Designing a small binder for an Arenivirga flava protein

How can a small helical protein hold on to a surface that mixes charged arginines, small polar residues, exposed backbone and a few greasy side chains? Polar groups give up water when buried, and they need well-placed partners in return. Our target poses this problem. It is a methylated-DNA-[protein]-cysteine S-methyltransferase DNA binding domain-containing protein from Arenivirga flava.

Target sequence: MPARASARPAPSPDAGPFEEPQPDDAEDFAGRVHELVVEIPPGRTMTYGEIAAALGSRASRMVGQVMSHSGGTLPWWRVVRSGGHPPLGHEEAALPHYEAEGTPVVPAGTIAGYRVDVARARWTPEG

Starting 65-residue binder: PPRNPEALGIDKDTLAPDEYRELARRVRAGDYSARDIMRFARENMPEGEDLRDFERDFMAALAAQ

Predicted complex (target, then binder):
């Protein structure tokens, strides 16, 4: 049996309500996502999963929903997928922002041709 | 012929709803095969909630003509 620790104490029934917002909490969650995203400095990024974790949630899907609904008013290019890929369909629009802000990017074999170097760009609210 | 799904940059995080719509649009345009995308996801994403969410959301976006 592999001894990889993260599997065995398993987040129990993973759909536990304490990690998913309830309907009226959805407006609070969206507001918290917006507040965090505007704080990401130019040239830095967070992934959907990192934003969810910073807000006490494992539901990066919910962060994606917020960004899809209302992210256009935010520095949305600073929120990337876990591999550093810009949001699908927005790769051309994101690149000038990364260039203007000095966001570290590296070549990638994807349609975009590049991805954000998350290890260098990663930002957390606590520093 | 449909392109290799690796070019999409899909990883363990699920996509946002607008990204699923864009993915479905590329499938309808013939640029990618839905079957190839699903196979790629099953081979490269960890089994569990993230893969189930991807499968559900991608299929829903394909159905939403």
């Amino acid at each position: 049996m592999p001894a990889r620790a993260s599997a065995r104490p398993a987040p129990s029934p993973d759909a536990g309500p304490f990690e998913e917002p309830q309907p009226d909490d959805a407006e609070d969650f969206a507001g918290r996502v917006h507040e965090l995203v505007v704080e990401i400095p130019p040239g830095r990024t967070m992934t959907y999963g990192e934003i969810a974790a910073a807000l006490g949630s494992r539901a990066s899907r919910m962060v994606g929903q917020v960004m899809s609904h209302s992210g256009g008013t935010l520095p949305w290019w600073r929120v990337v997928r876990s591999g550093g890929h810009p949001p699908l369909g927005h790769e051309e629009a994101a690149l000038p922002h990364y260039e203007a802000e000095g966001t570290p990017v590296v070549p990638a074999g994807t349609i975009a041709g590049y991805r954000v170097d998350v290890a260098r760009a990663r930002w957390t609210p606590e520093g | 012929p449909p392109r290799n799904p690796e070019a999409l940059g899909i990883d363990k995080d699920t996509l946002a709803p607008d990204e699923y719509r864009e993915l479905a649009r590329r499938v309808r345009a013939g640029d990618y095969s839905a079957r190839d995308i699903m196979r790629f996801a099953r081979e490269n994403m960890p089994e569990g909630e993230d893969l189930r969410d991807f499968e559900r959301d991608f299929m829903a976006a394909l159905a939403a003509q």

All structures and binding effects here are computed, not measured. Each variant is made from the best design so far and compared with it.

Q: Can you help me understand how A to D at position 7 affects recognition of the target?

A: Predicted recognition improves, and this becomes the best design so far. The loop residue keeps its backbone hydrogen bond to target I111 and now also rests against T110 and I111. Binder R3 gains contact with I111, and binder L8's backbone bonds to target R81, suggesting a better-seated loop.

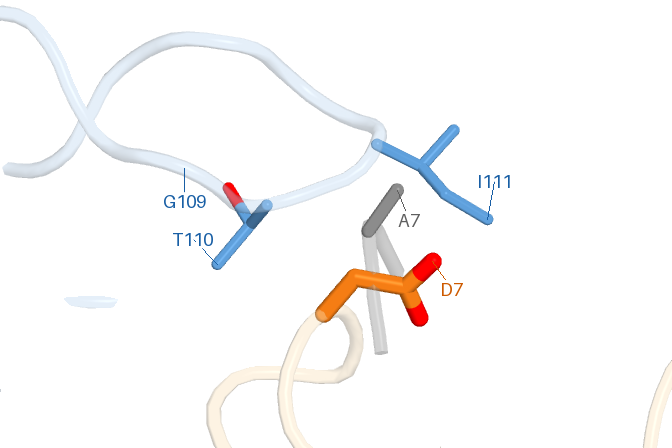
A to D at position 7 near target G109, T110 and I111, with the old side chain gray, the new one orange and target residues blue. Here and below, any dashes link polar atoms that lie close in one sampled model; the text goes by what most predictions agree on, which may be fewer bonds.

Q: Would D to N at position 11, with D to N at position 50, help or hurt the interaction?

A: Help, the prediction says, and both are kept. Loop residue D11 bonded to target S82, whereas N11 lies against it and bonds to its backbone. N50, in the third helix, newly grazes target S60, while binder R26 loses packing on target L88. An amide can donate to backbone oxygen, which may help, but neither mutation is isolated.

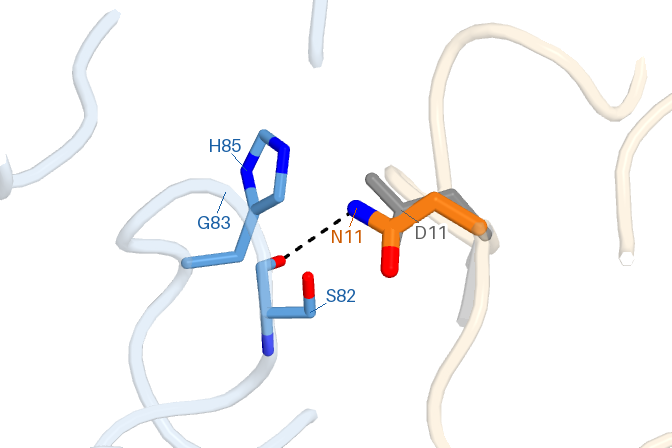
D to N at position 11 beside target S82, G83 and H85.

Q: Is R to T at position 21 a gain-of-affinity mutation?

A: No, predicted affinity is about the same, and R21 stays. This first-helix arginine only brushes target S68, and threonine makes no lasting contact, so little seems to be at stake.

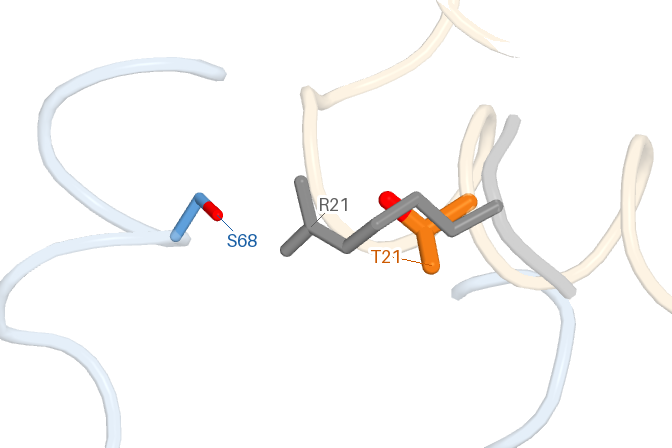
R to T at position 21 near target S68.

Q: Do D to E at position 13 and D to T at position 53 weaken or strengthen the grip?

A: They greatly weaken the predicted grip and are dropped. The longer E13 still touches target S82, but its loop-to-backbone hydrogen bond moves from S82 to G49. In the third helix, T53 still meets target R61 but lacks the negative charge that complements arginine. Either mutation could be responsible.

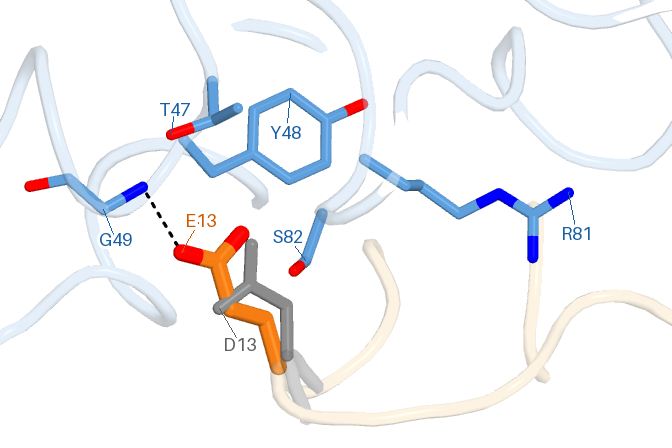
D to E at position 13 among target Y48, G49, R81 and S82.

Q: What do D to N at position 7 and E to Q at position 19 do to recognition?

A: Predicted recognition suffers badly, so neither stays. N7 retains the aspartate's contacts. In the first helix, Q19 still bonds to target Y48 and touches P87 and L88, but loses glutamate's salt bridge to R81 and its bond to the L88 backbone. That makes position 19 the likelier cause, though it is not isolated.

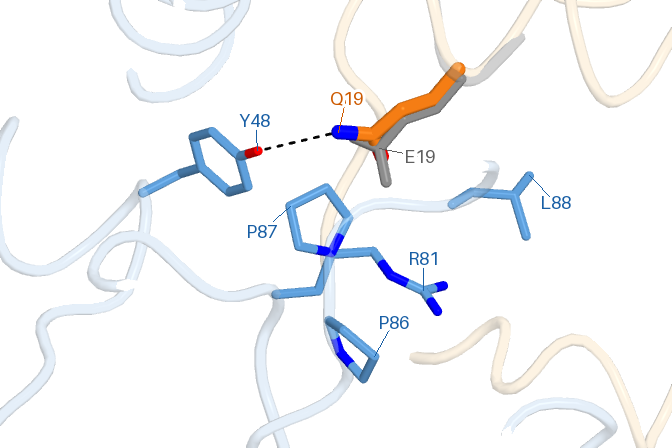
E to Q at position 19 beside target Y48, R81, P87 and L88.

Q: Would E to Y at position 19 help or hurt?

A: It hurts the predicted interaction severely, and E19 stays. The variant has no reliable bound arrangement. Glutamate links target Y48, R81 and the L88 backbone, and a bulky neutral ring probably cannot replace it. Like glutamine, tyrosine lacks the charge to pair with R81.

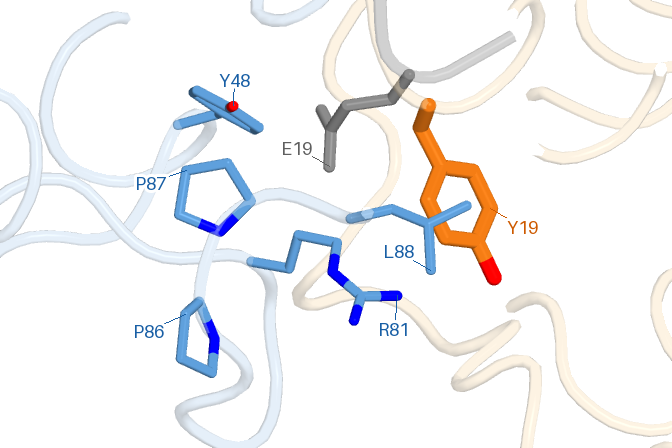
E to Y at position 19, laid onto the earlier design's pose near target Y48, R81 and L88.

Q: Do P to A at position 17 and D to R at position 53 bring a gain in affinity?

A: No, predicted affinity falls sharply, and both are discarded. Binder P17 starts the first helix against target Q65 and S68, while binder D53 lies against target R61. The variant's placement is uncertain. Losing the rigid ring could matter, as could putting one arginine beside another.

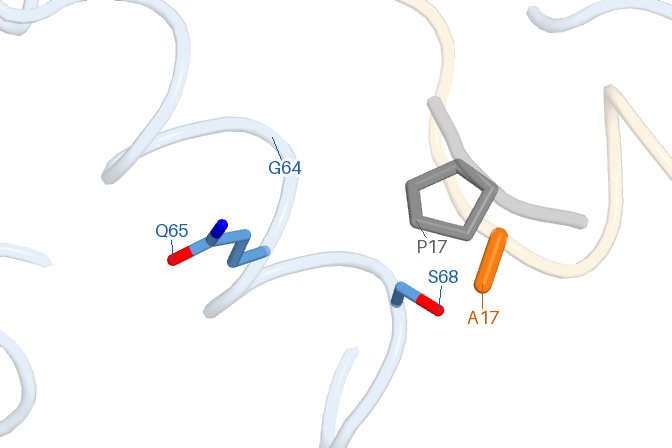
P to A at position 17 near target G64, Q65 and S68.

Q: Could you tell me whether N to H at position 11 and D to Q at position 18 weaken or strengthen the grip?

A: The modelled grip is much weaker, and neither is kept. H11 touches target S82 and G83 and bonds to H85, but gives up the S82 backbone bond. Binder K12 also loses contact with S82. In the first helix, Q18 keeps aspartate's bond to target H90 but loses its hold on S68. The shorter originals may fit these partners better.

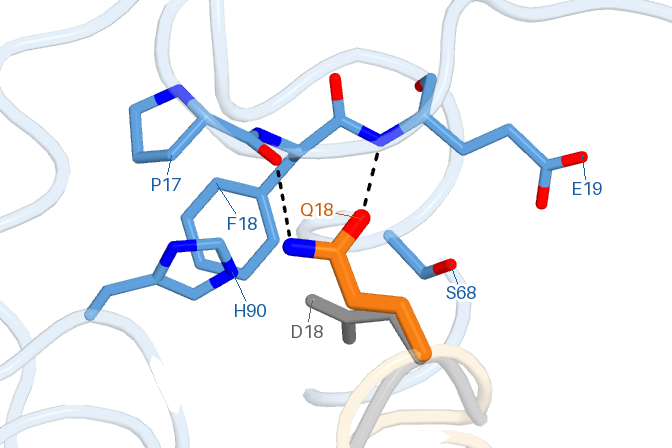
D to Q at position 18 near target S68 and H90.

Q: How does K to I at position 12 affect recognition?

A: Predicted recognition suffers, so K12 remains. The loop lysine rests on target S82, which isoleucine scarcely reaches. A branched, greasy side chain may suit this polar spot less than a long, flexible one.

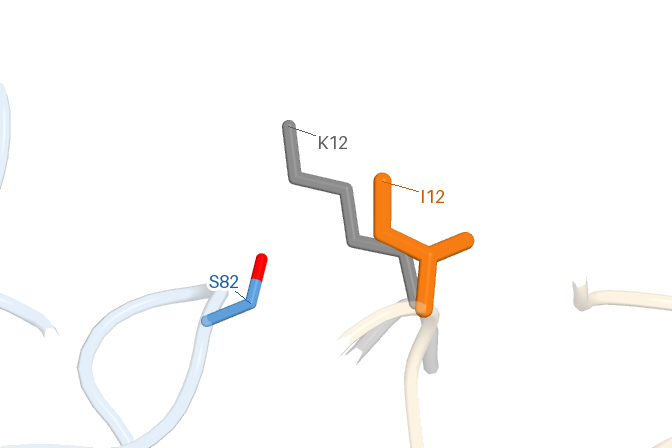
K to I at position 12 beside target S82.

Q: Would D to N at position 13, with D to Y at position 53, help or hurt?

A: Hurt, by prediction, and both are set aside. N13 keeps the bond to target S82's backbone and shifts its packing to R81. Y53 touches target F18 as well as R61, and binder T14 bonds to target S60. However, binder N11 loses its hold on S82. That loss, or the removal of two negative charges, may outweigh the gains.

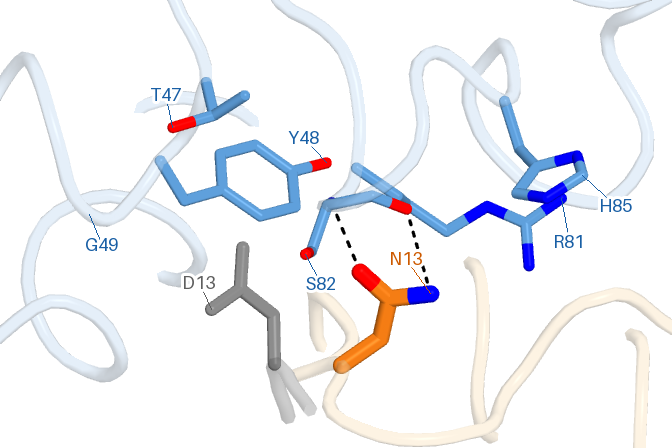
D to N at position 13 near target Y48, R81 and S82.

Q: Do I to A at position 10 and T to P at position 14 raise affinity?

A: Yes, predicted affinity improves, making this the best design so far. A10 skims target S82, G83 and H85, where isoleucine skimmed R81. P14 meets target R61 as threonine did. Around them, the loop's contacts shift: N11 moves its packing from target S82 to R81 and gains a bond to S82, as does K12's backbone, while G9 and D13 lose bonds to target R81 and S82, respectively. Less bulk and more rigidity may settle the loop, but the credit cannot be divided.

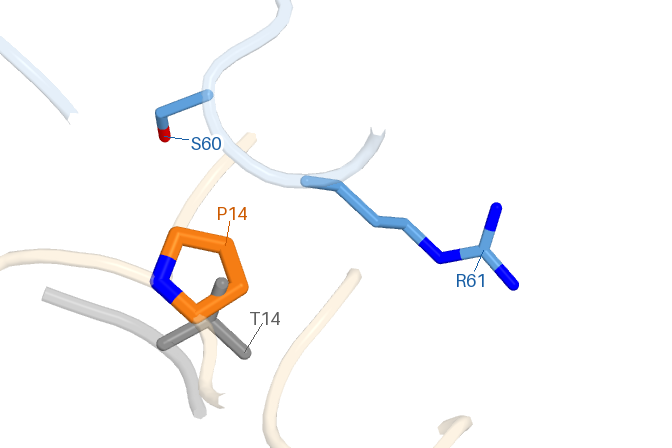
T to P at position 14 near target S60 and R61.

Q: Do A to R at position 10 and N to G at position 11 weaken or strengthen the grip?

A: They weaken it greatly in the prediction, and neither stays. R10 makes only glancing contact, and G11 loses asparagine's bonds to target S82 and packing on R81. Binder R3 and D7 let go of target I111, while binder E6 reaches target R81 and L88 but nears the like-charged E91. The loop appears to slip out of place.

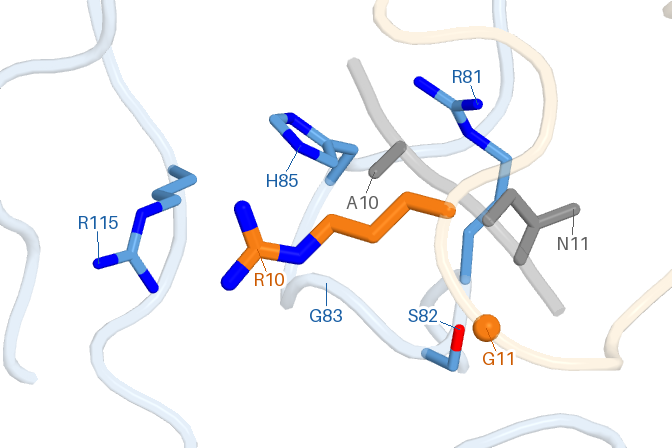
A to R at position 10 and N to G at position 11 near target R81, S82, G83 and H85.

Q: What happens to recognition with R to L at position 3 and P to S at position 17?

A: Predicted recognition deteriorates badly, and both are dropped. R3, in the opening loop, rested on target I111, and P17 on target Q65 and S68. No dependable pose emerges. Proline is again replaced alongside another mutation, so its role is suggested but unproven.

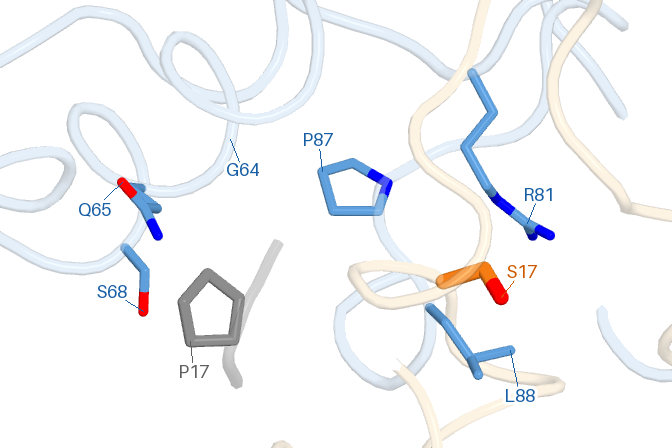
P to S at position 17, laid onto the earlier design's pose near target G64, Q65 and S68.

Q: Would R to K at position 28 and M to R at position 59 help or hurt?

A: Neither, really: predicted binding is about the same, and the originals stay. These positions, in the first and third helices, have no steady contact with the target before or after. Binder E49 is no longer close to the like-charged target E20, without evident benefit.

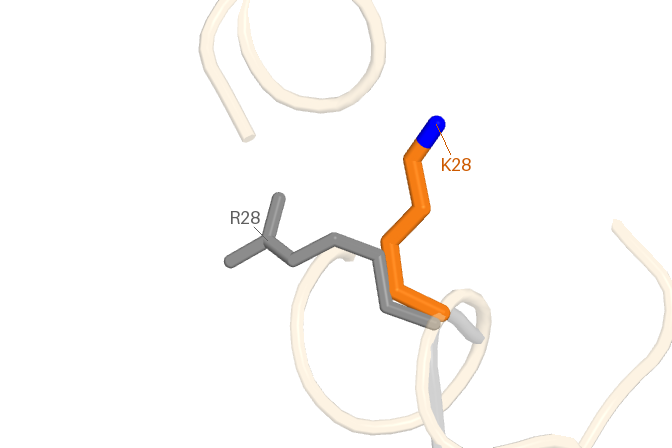
R to K at position 28, with the old binder laid onto the new pose and no target residue close enough to draw.

Q: Is there an affinity gain from A to E at position 16 and P to N at position 17?

A: No, predicted affinity drops steeply, and both are discarded. The small loop residue A16 sat against target G64, with P17 against Q65 and S68. The variant cannot be placed with confidence. Glutamate may crowd that close approach, and asparagine lacks proline's constraint on the backbone.

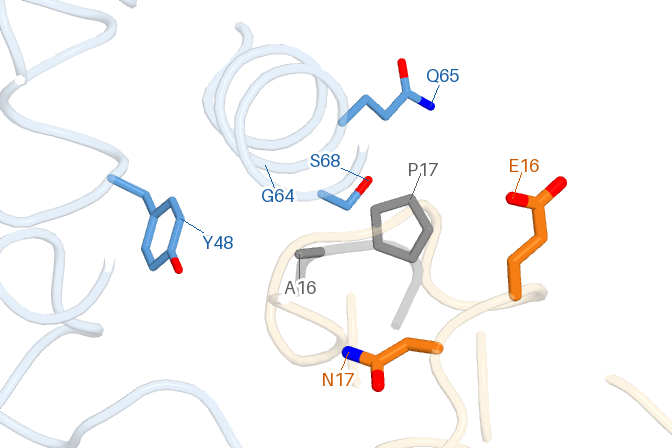
A to E at position 16 and P to N at position 17 near target G64, Q65 and S68.

Q: Does R to K at position 26 weaken or strengthen the grip?

A: It weakens the predicted grip greatly, so R26 stays. This first-helix arginine only grazes target L88, G89, E91 and I111, yet with lysine, which keeps the charge, the pose becomes uncertain. Such light contacts do not explain the loss.

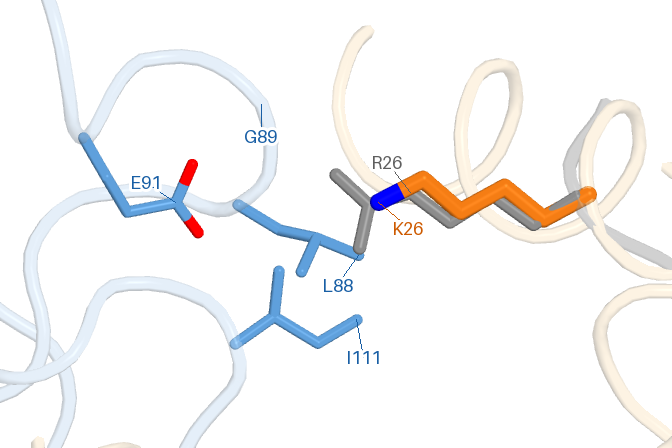
R to K at position 26, laid onto the earlier design's pose near target L88, G89, E91 and I111.

Q: And how does D to V at position 7 affect recognition?

A: Predicted recognition suffers greatly, and D7 stays. Aspartate lay against target T110 and I111, with a backbone bond to I111, but valine yields no trustworthy pose. Alanine and asparagine both allowed that bond, so valine's branching next to the backbone may be the difficulty.

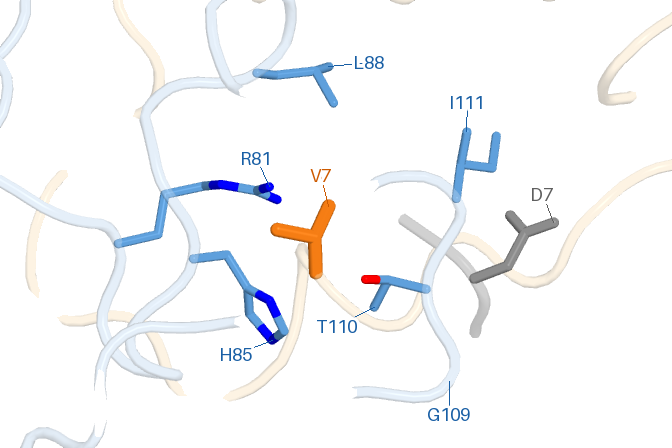
D to V at position 7, laid onto the earlier design's pose near target G109, T110 and I111.

The best design overall carries A to D at position 7, I to A at position 10, D to N at position 11, T to P at position 14 and D to N at position 50. It is predicted to bind far better than the start, with a confidently modelled interface.

Final sequence: PPRNPEDLGANKDPLAPDEYRELARRVRAGDYSARDIMRFARENMPEGENLRDFERDFMAALAAQ

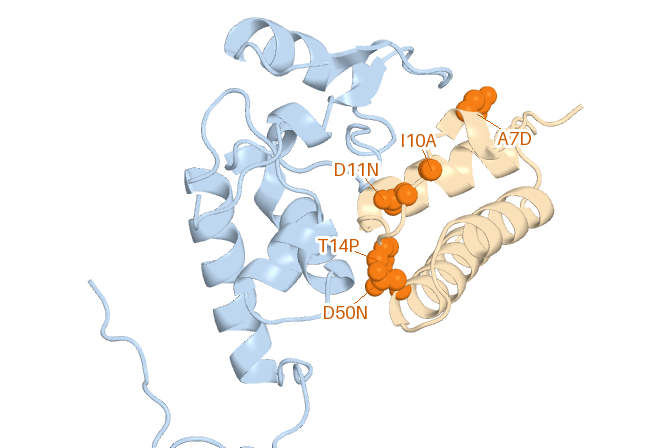
The final complex, with the target pale blue, the binder pale orange and side chains that differ from the start as orange spheres.

So what does this target want? The predictions favor glutamate at binder position 19, pairing with target R81 and bonding to Y48 and the L88 backbone. They favor aspartate at position 7 against target T110 and I111, and lysine at position 12 by target S82. Arginine is preferred at position 26, for unclear reasons.

Paired mutations give less certain support to a small residue at binder position 10, asparagine at 11, aspartate at 13 and proline at 14, in the loop running past target S82 and R61. The same holds for alanine at 16, proline at 17 and aspartate at 18, along target G64, Q65, S68 and H90, and for asparagine at 50 and aspartate at 53, by target S60 and R61.

The predictions argue against replacing the charge at binder position 19, putting branched greasy residues at 7 or 12, and probably against giving up proline at 17. The mutations tried at 21, 28 and 59, which have little or no contact with the target, make little predicted difference.